The target was a cytoplasmic protein from Paraburkholderia lacunae: MIEDRDLALEVSNRMLKINASIDDSIIFVQQHCSVEEIERFKMAMGEVMYKVFEEALIPIYKKHPDLVPKGQRVSGIND

The starting nanobody, numbered sequentially rather than by an antibody scheme, was: QVKLEESGGGSVQAGGSLRLSCAASGHINNDYYMGWFRQVPGKEREGVARINSSGTVTWYADSVRDRFTISQDNAKNTVYLQMNSLKLEDTAIYYCTLLEIFSPSGGFFQRVWGQGTQVTVSS

Co-folded model of the target and the binder:
């Protein structure tokens, strides 16, 4: 993915922030919406967050395995 | 650790029907959903249908809407894909999948794939 480790770290951190913001939106929906709306939104956003992980984070971690956050496991990389 | 076992693939003439099954075994500690993807050799895997763990919400790709139905049997942790009015373009390897949905800060995503089952539609 990205050759320079310091740039790869910065990009991976930005991608993690995006997924954290999506998760915050799920929490908001859980607190304010109907059960059906919650379940539909969670399922849709689960695919979105996984796509960010799969397309951006996994390729960075394959190139730079040491960038996987401490205490986290990524199948096929640091497990 | 969750495992997925698929069954029900095979060959059928266009206009026919098939029913795929996928049984999940193991412990799941978080919210999850199950679904089906398919892959034609040389192309990217594409989503076909999804269902949440309680069976109350479904999603379908536009190409299969109104022809395919996803359902579940909560007692067996099994999802089914009823495929009706099959077309030549439905020929693919069909993969069952499970995605656990949890906070990014609590860990990374866990997606599990079945072994894949071939569906072949002929004229």

All structures and binding effects described here were computed, not measured.

The first design made two mutations in the binder's CDR3, P104->D and R111->K. P104 had rested against target D23, while R111 had formed a salt bridge with target E47 and leaned on target Y50. Predicted affinity was essentially unchanged, so the starting nanobody remained the current lead. Lysine kept both of arginine's contacts, probably because it carries the same charge, and D104 found no steady partner.

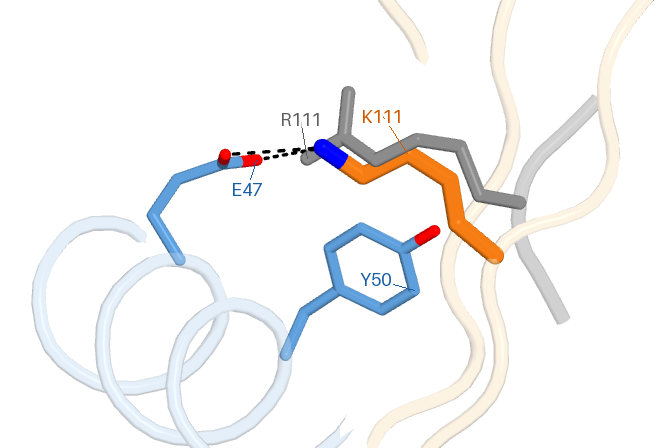
R111->K beside target E47 and Y50, with the old side chain in gray, the new one in orange and target residues in blue. The close-ups each come from a single predicted structure, whose polar contacts are dashed; only those that persist from model to model count as bonds in the text.

Next came V57->Y in CDR2 and I101->Y in CDR3. The valine had touched target E39 and R40, and the isoleucine had only grazed target K42. This design outperformed the start in silico and became the current lead. Y57 additionally reached target M43, while Y101 lay against K42 and hydrogen-bonded to target D23. The larger rings plausibly covered more surface, though either could have supplied the gain.

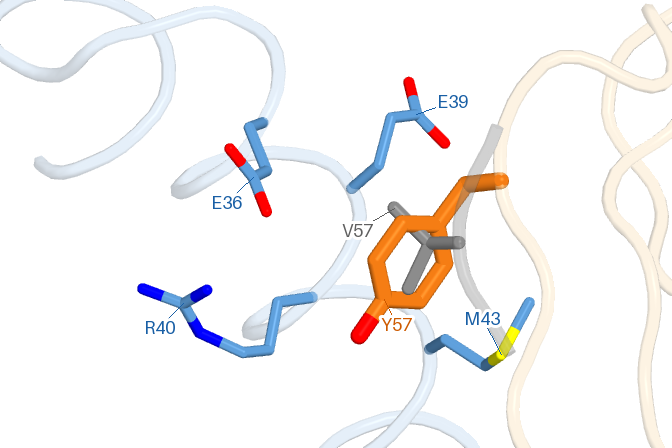
V57->Y with target E36, E39, R40 and M43.

Y57->F was then paired with L99->V in CDR3. Y57 had covered target E39, R40 and M43, and L99 had sat against target G46 and Y50. Predicted affinity was far lower. F57 kept the tyrosine's partners, but V99 lost both of leucine's and merely brushed target E47. That suggested valine was too short, although the missing hydroxyl at 57 may also have mattered.

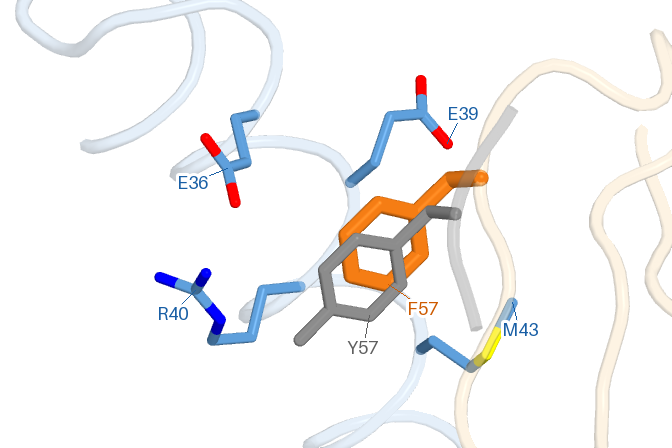
Y57->F with target E36, E39, R40 and M43.

The CDR3 mutations P104->R and F108->Y replaced a proline that by now had no steady contact and a phenylalanine that skimmed target M49. The pair was computed to be favorable, and both were carried into the current lead. The contacts did not explain why: R104 had no lasting partner, and Y108 only lightly touched target M49 and Q72.

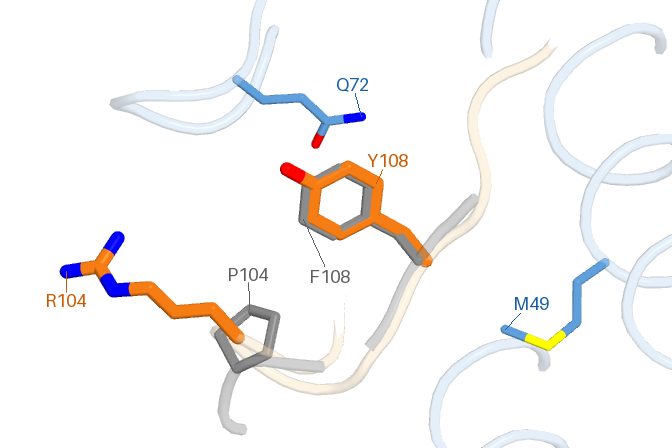
F108->Y and P104->R, shown with target M49 and Q72.

Another design combined Y57->K with G107->Y in CDR3. Y57 had spanned target E36, E39, R40 and M43, while G107 had faint contact with target D23 and M49. It was predicted to bind much more weakly. K57 made a salt bridge with E36 but left M43 and sat near the positive R40. Y107 settled on target A20 and D23, and binder Y101 lost its hydrogen bond there. Repulsion, crowding or both may have been responsible.

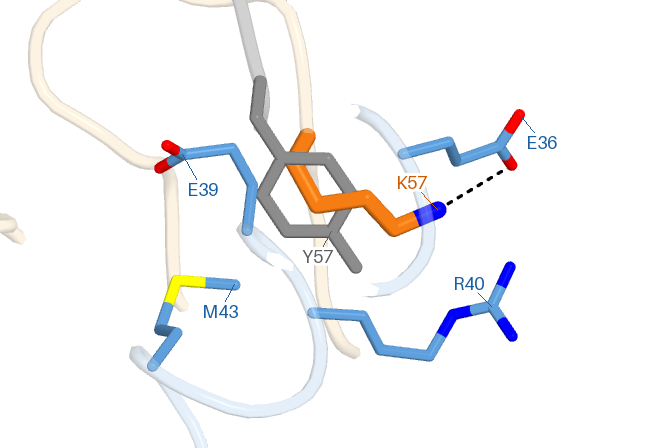
Y57->K with target E36, E39, R40 and M43.

Also in CDR3, G106->L and Q110->E changed a glycine that grazed target A20 and D23 and a glutamine hydrogen-bonded to the backbone of target R73. The design underperformed the current lead in silico. The binder shifted, L106 just reached target L16, and E110 had no stable contact. Charged glutamate cannot donate a hydrogen bond as glutamine can, which might explain part of the loss.

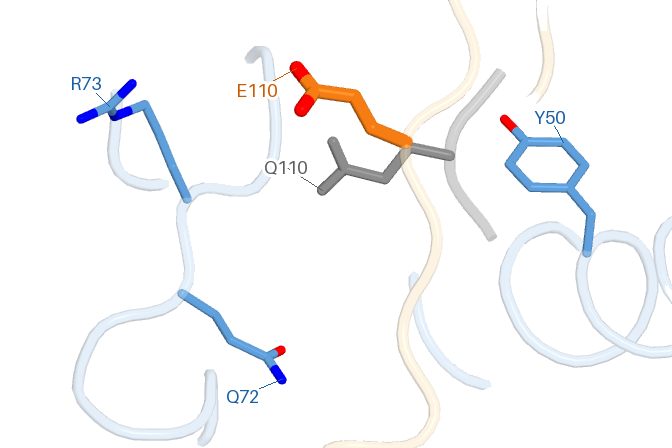
Q110->E with target Y50, Q72 and R73.

Y57->L and Y101->F replaced the tyrosine on the target's E36, E39, R40 and M43 patch and the one touching target D23 and K42. Predicted affinity stayed about level, and the current lead was kept. In a shifted pose, L57 held E39, R40 and M43, while F101 gave up the D23 hydrogen bond and lay across target K42, G46 and M49. Nonpolar packing seemed able to stand in for the two tyrosines.

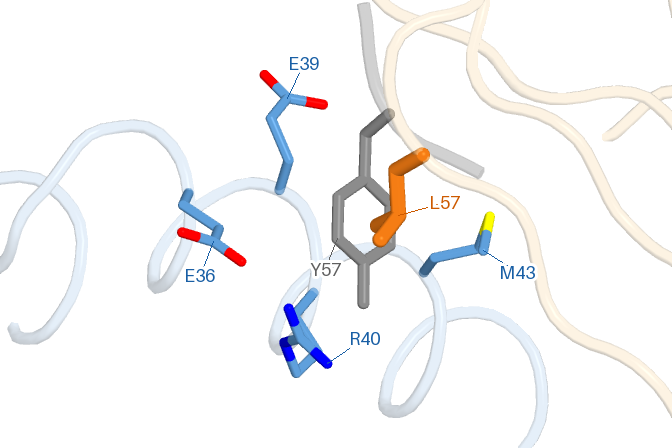
Y57->L with target E36, E39, R40 and M43.

In CDR1, D31->K reversed the charge of a residue that had formed a salt bridge with target K42. This single mutation was computed to be strongly unfavorable. K31 found no steady partner, the binder moved, and binder Y33 and L99 lost contacts. The acidic side chain had probably helped anchor the nanobody on the target's lysine.

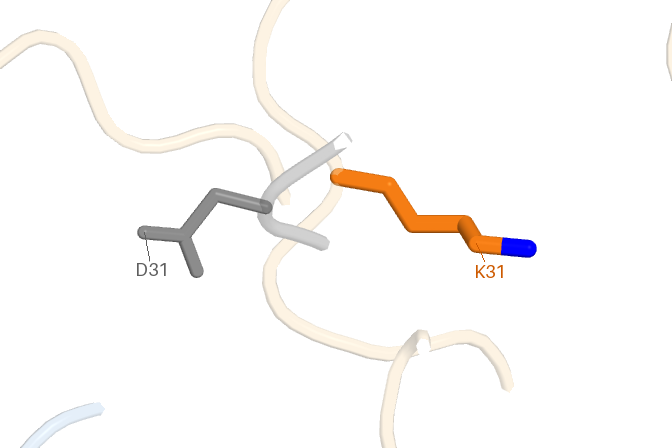
D31->K, with the old binder overlaid on the new pose and no target residue near enough to draw.

In CDR2, R50->E swapped the charge of an arginine that touched target M43 and formed a salt bridge with target E47. Predicted affinity was lower. E50 still touched M43 but put a negative charge beside E47, likely turning attraction into repulsion. Binder N52 also lost its hydrogen bond to target E39.

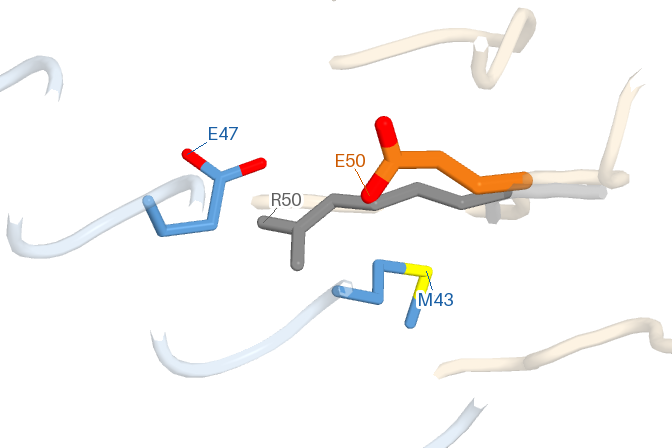
R50->E with target M43 and E47.

R50->Y replaced that same partner of target M43 and E47 with a neutral ring. It performed about equally in silico and was not carried forward. The tyrosine lay against both residues and hydrogen-bonded to E47, suggesting that a donor with good packing could serve here without a positive charge.

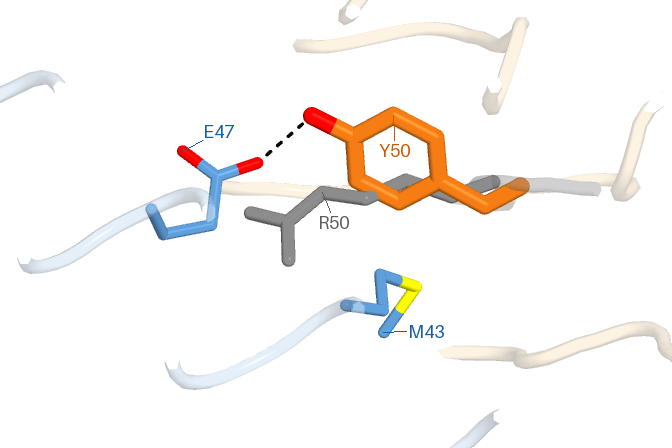
R50->Y with target M43 and E47.

The next design carried Y101->I and G106->F. Y101 had touched target K42 and hydrogen-bonded to target D23, while G106 had skimmed target A20 and D23. It was predicted to bind far more weakly. The pose changed, with I101 keeping only K42 and F106 meeting target L16. Losing the ring at 101 may have hurt, as may losing glycine's flexibility at 106.

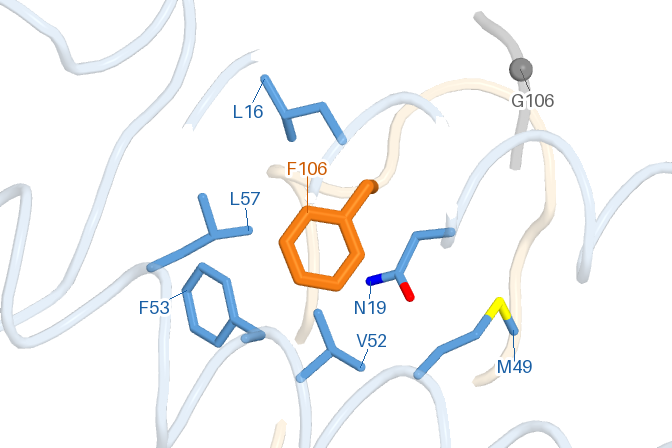
G106->F with target L16, N19, M49, V52, F53 and L57, the old binder overlaid on the new pose.

Y101->L altered that contact with target D23 and K42 on its own. It was computed to be unfavorable. The binder shifted, and leucine made only glancing contact with target K42 and G46. Since phenylalanine had been tolerated alongside Y57->L, the flat ring probably mattered more than the hydroxyl.

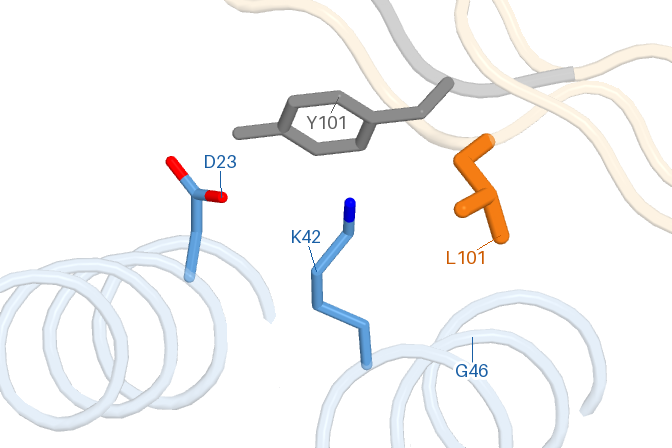
Y101->L with target D23, K42 and G46.

Y57->P and Y101->W again replaced the tyrosine on the target's E36-to-M43 patch and the one at target D23 and K42. The design underperformed by a wide margin in silico. No reliable pose emerged, so its contacts could not be read. Proline may have distorted the CDR2 backbone, or tryptophan may have been too bulky.

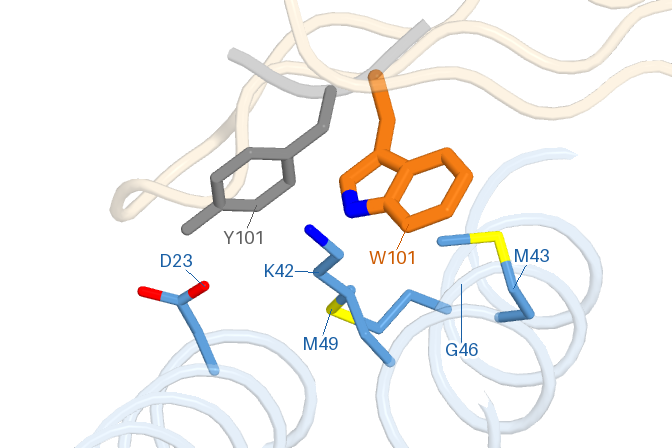
Y101->W with target D23, K42, M43, G46 and M49.

R111->Y exchanged the CDR3 arginine that paired with target E47 and leaned on target Y50. Predicted affinity hardly moved, and the current lead stood. Y111 touched both residues and hydrogen-bonded to E47, apparently making up for the salt bridge much as tyrosine had at binder position 50.

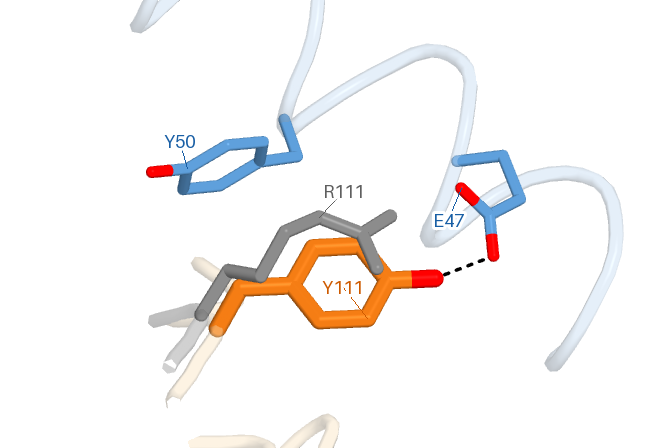
R111->Y with target E47 and Y50.

R50->Y and R111->L together replaced both arginines that formed salt bridges with target E47. Predicted affinity was much lower, and the binder could not be placed with confidence. Because R50->Y alone had been neutral, the likely cause was either leucine's inability to hydrogen-bond to E47 or the loss of both positive charges at once.

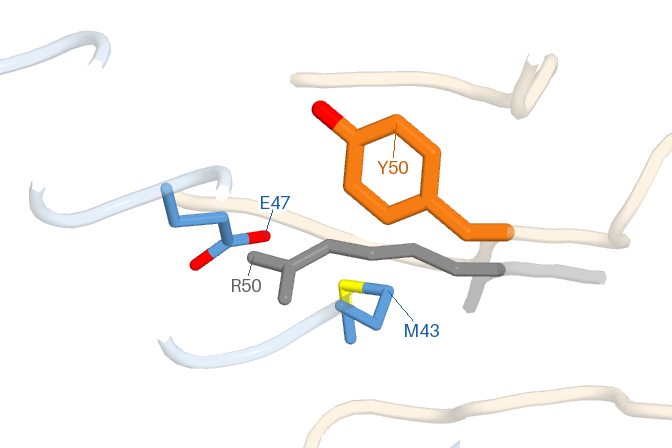
R50->Y, from the double mutant, with target M43 and E47.

F109->I changed a CDR3 ring that had rested on target K42, G46 and M49. The design was predicted to bind more tightly and became the current lead. I109 sat against target M49 and Y50. Binder Y33 left K42 and hydrogen-bonded to the side chain and backbone of target E47, while binder Y101 let go of target D23. The smaller side chain may have let its neighbors settle better along the helix.

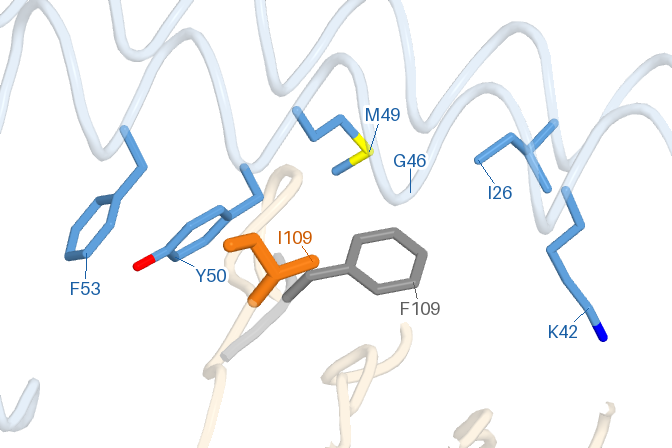
F109->I with target I26, K42, G46, M49, Y50 and F53.

That design was the best overall. Carrying V57->Y, I101->Y, P104->R, F108->Y and F109->I, it had a confidently modelled interface and far outperformed the start in silico: QVKLEESGGGSVQAGGSLRLSCAASGHINNDYYMGWFRQVPGKEREGVARINSSGTYTWYADSVRDRFTISQDNAKNTVYLQMNSLKLEDTAIYYCTLLEYFSRSGGYIQRVWGQGTQVTVSS

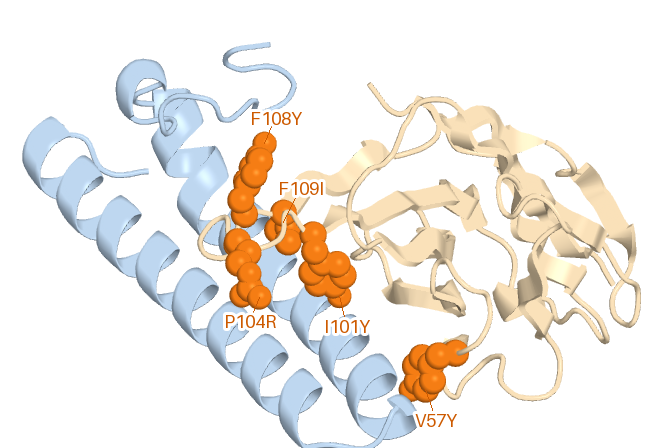
The final complex, with the target in pale blue, the binder in pale orange and the mutated side chains as orange spheres.

For this target, the predictions favored a binder that matched the charges on the helix bearing K42 and E47. That meant an acidic residue at binder position 31 facing K42, and hydrogen-bond donors around E47, supplied by binder Y33, R50 and R111. Either arginine could become tyrosine individually. Binder N52 added a hydrogen bond to target E39, and framework R45 a salt bridge with target E54.

Around these polar contacts, the predictions favored well-fitted packing: tyrosine, or possibly leucine, at binder position 57 over target E39, R40 and M43; leucine at 99 against target G46 and Y50; a tyrosine-sized ring at 101 on target K42; and isoleucine rather than phenylalanine at 109 beside target M49 and Y50. Binder R104 and Y108 helped as a pair, for unclear reasons.

The clearest things to avoid in the binder were charge reversals at 31 and 50 and leucine at 101. On the weaker evidence of paired mutations, the predictions also disfavored a shorter side chain at 99, lysine or proline at 57, bulky replacements for G106 or G107, and removing both arginines that faced target E47.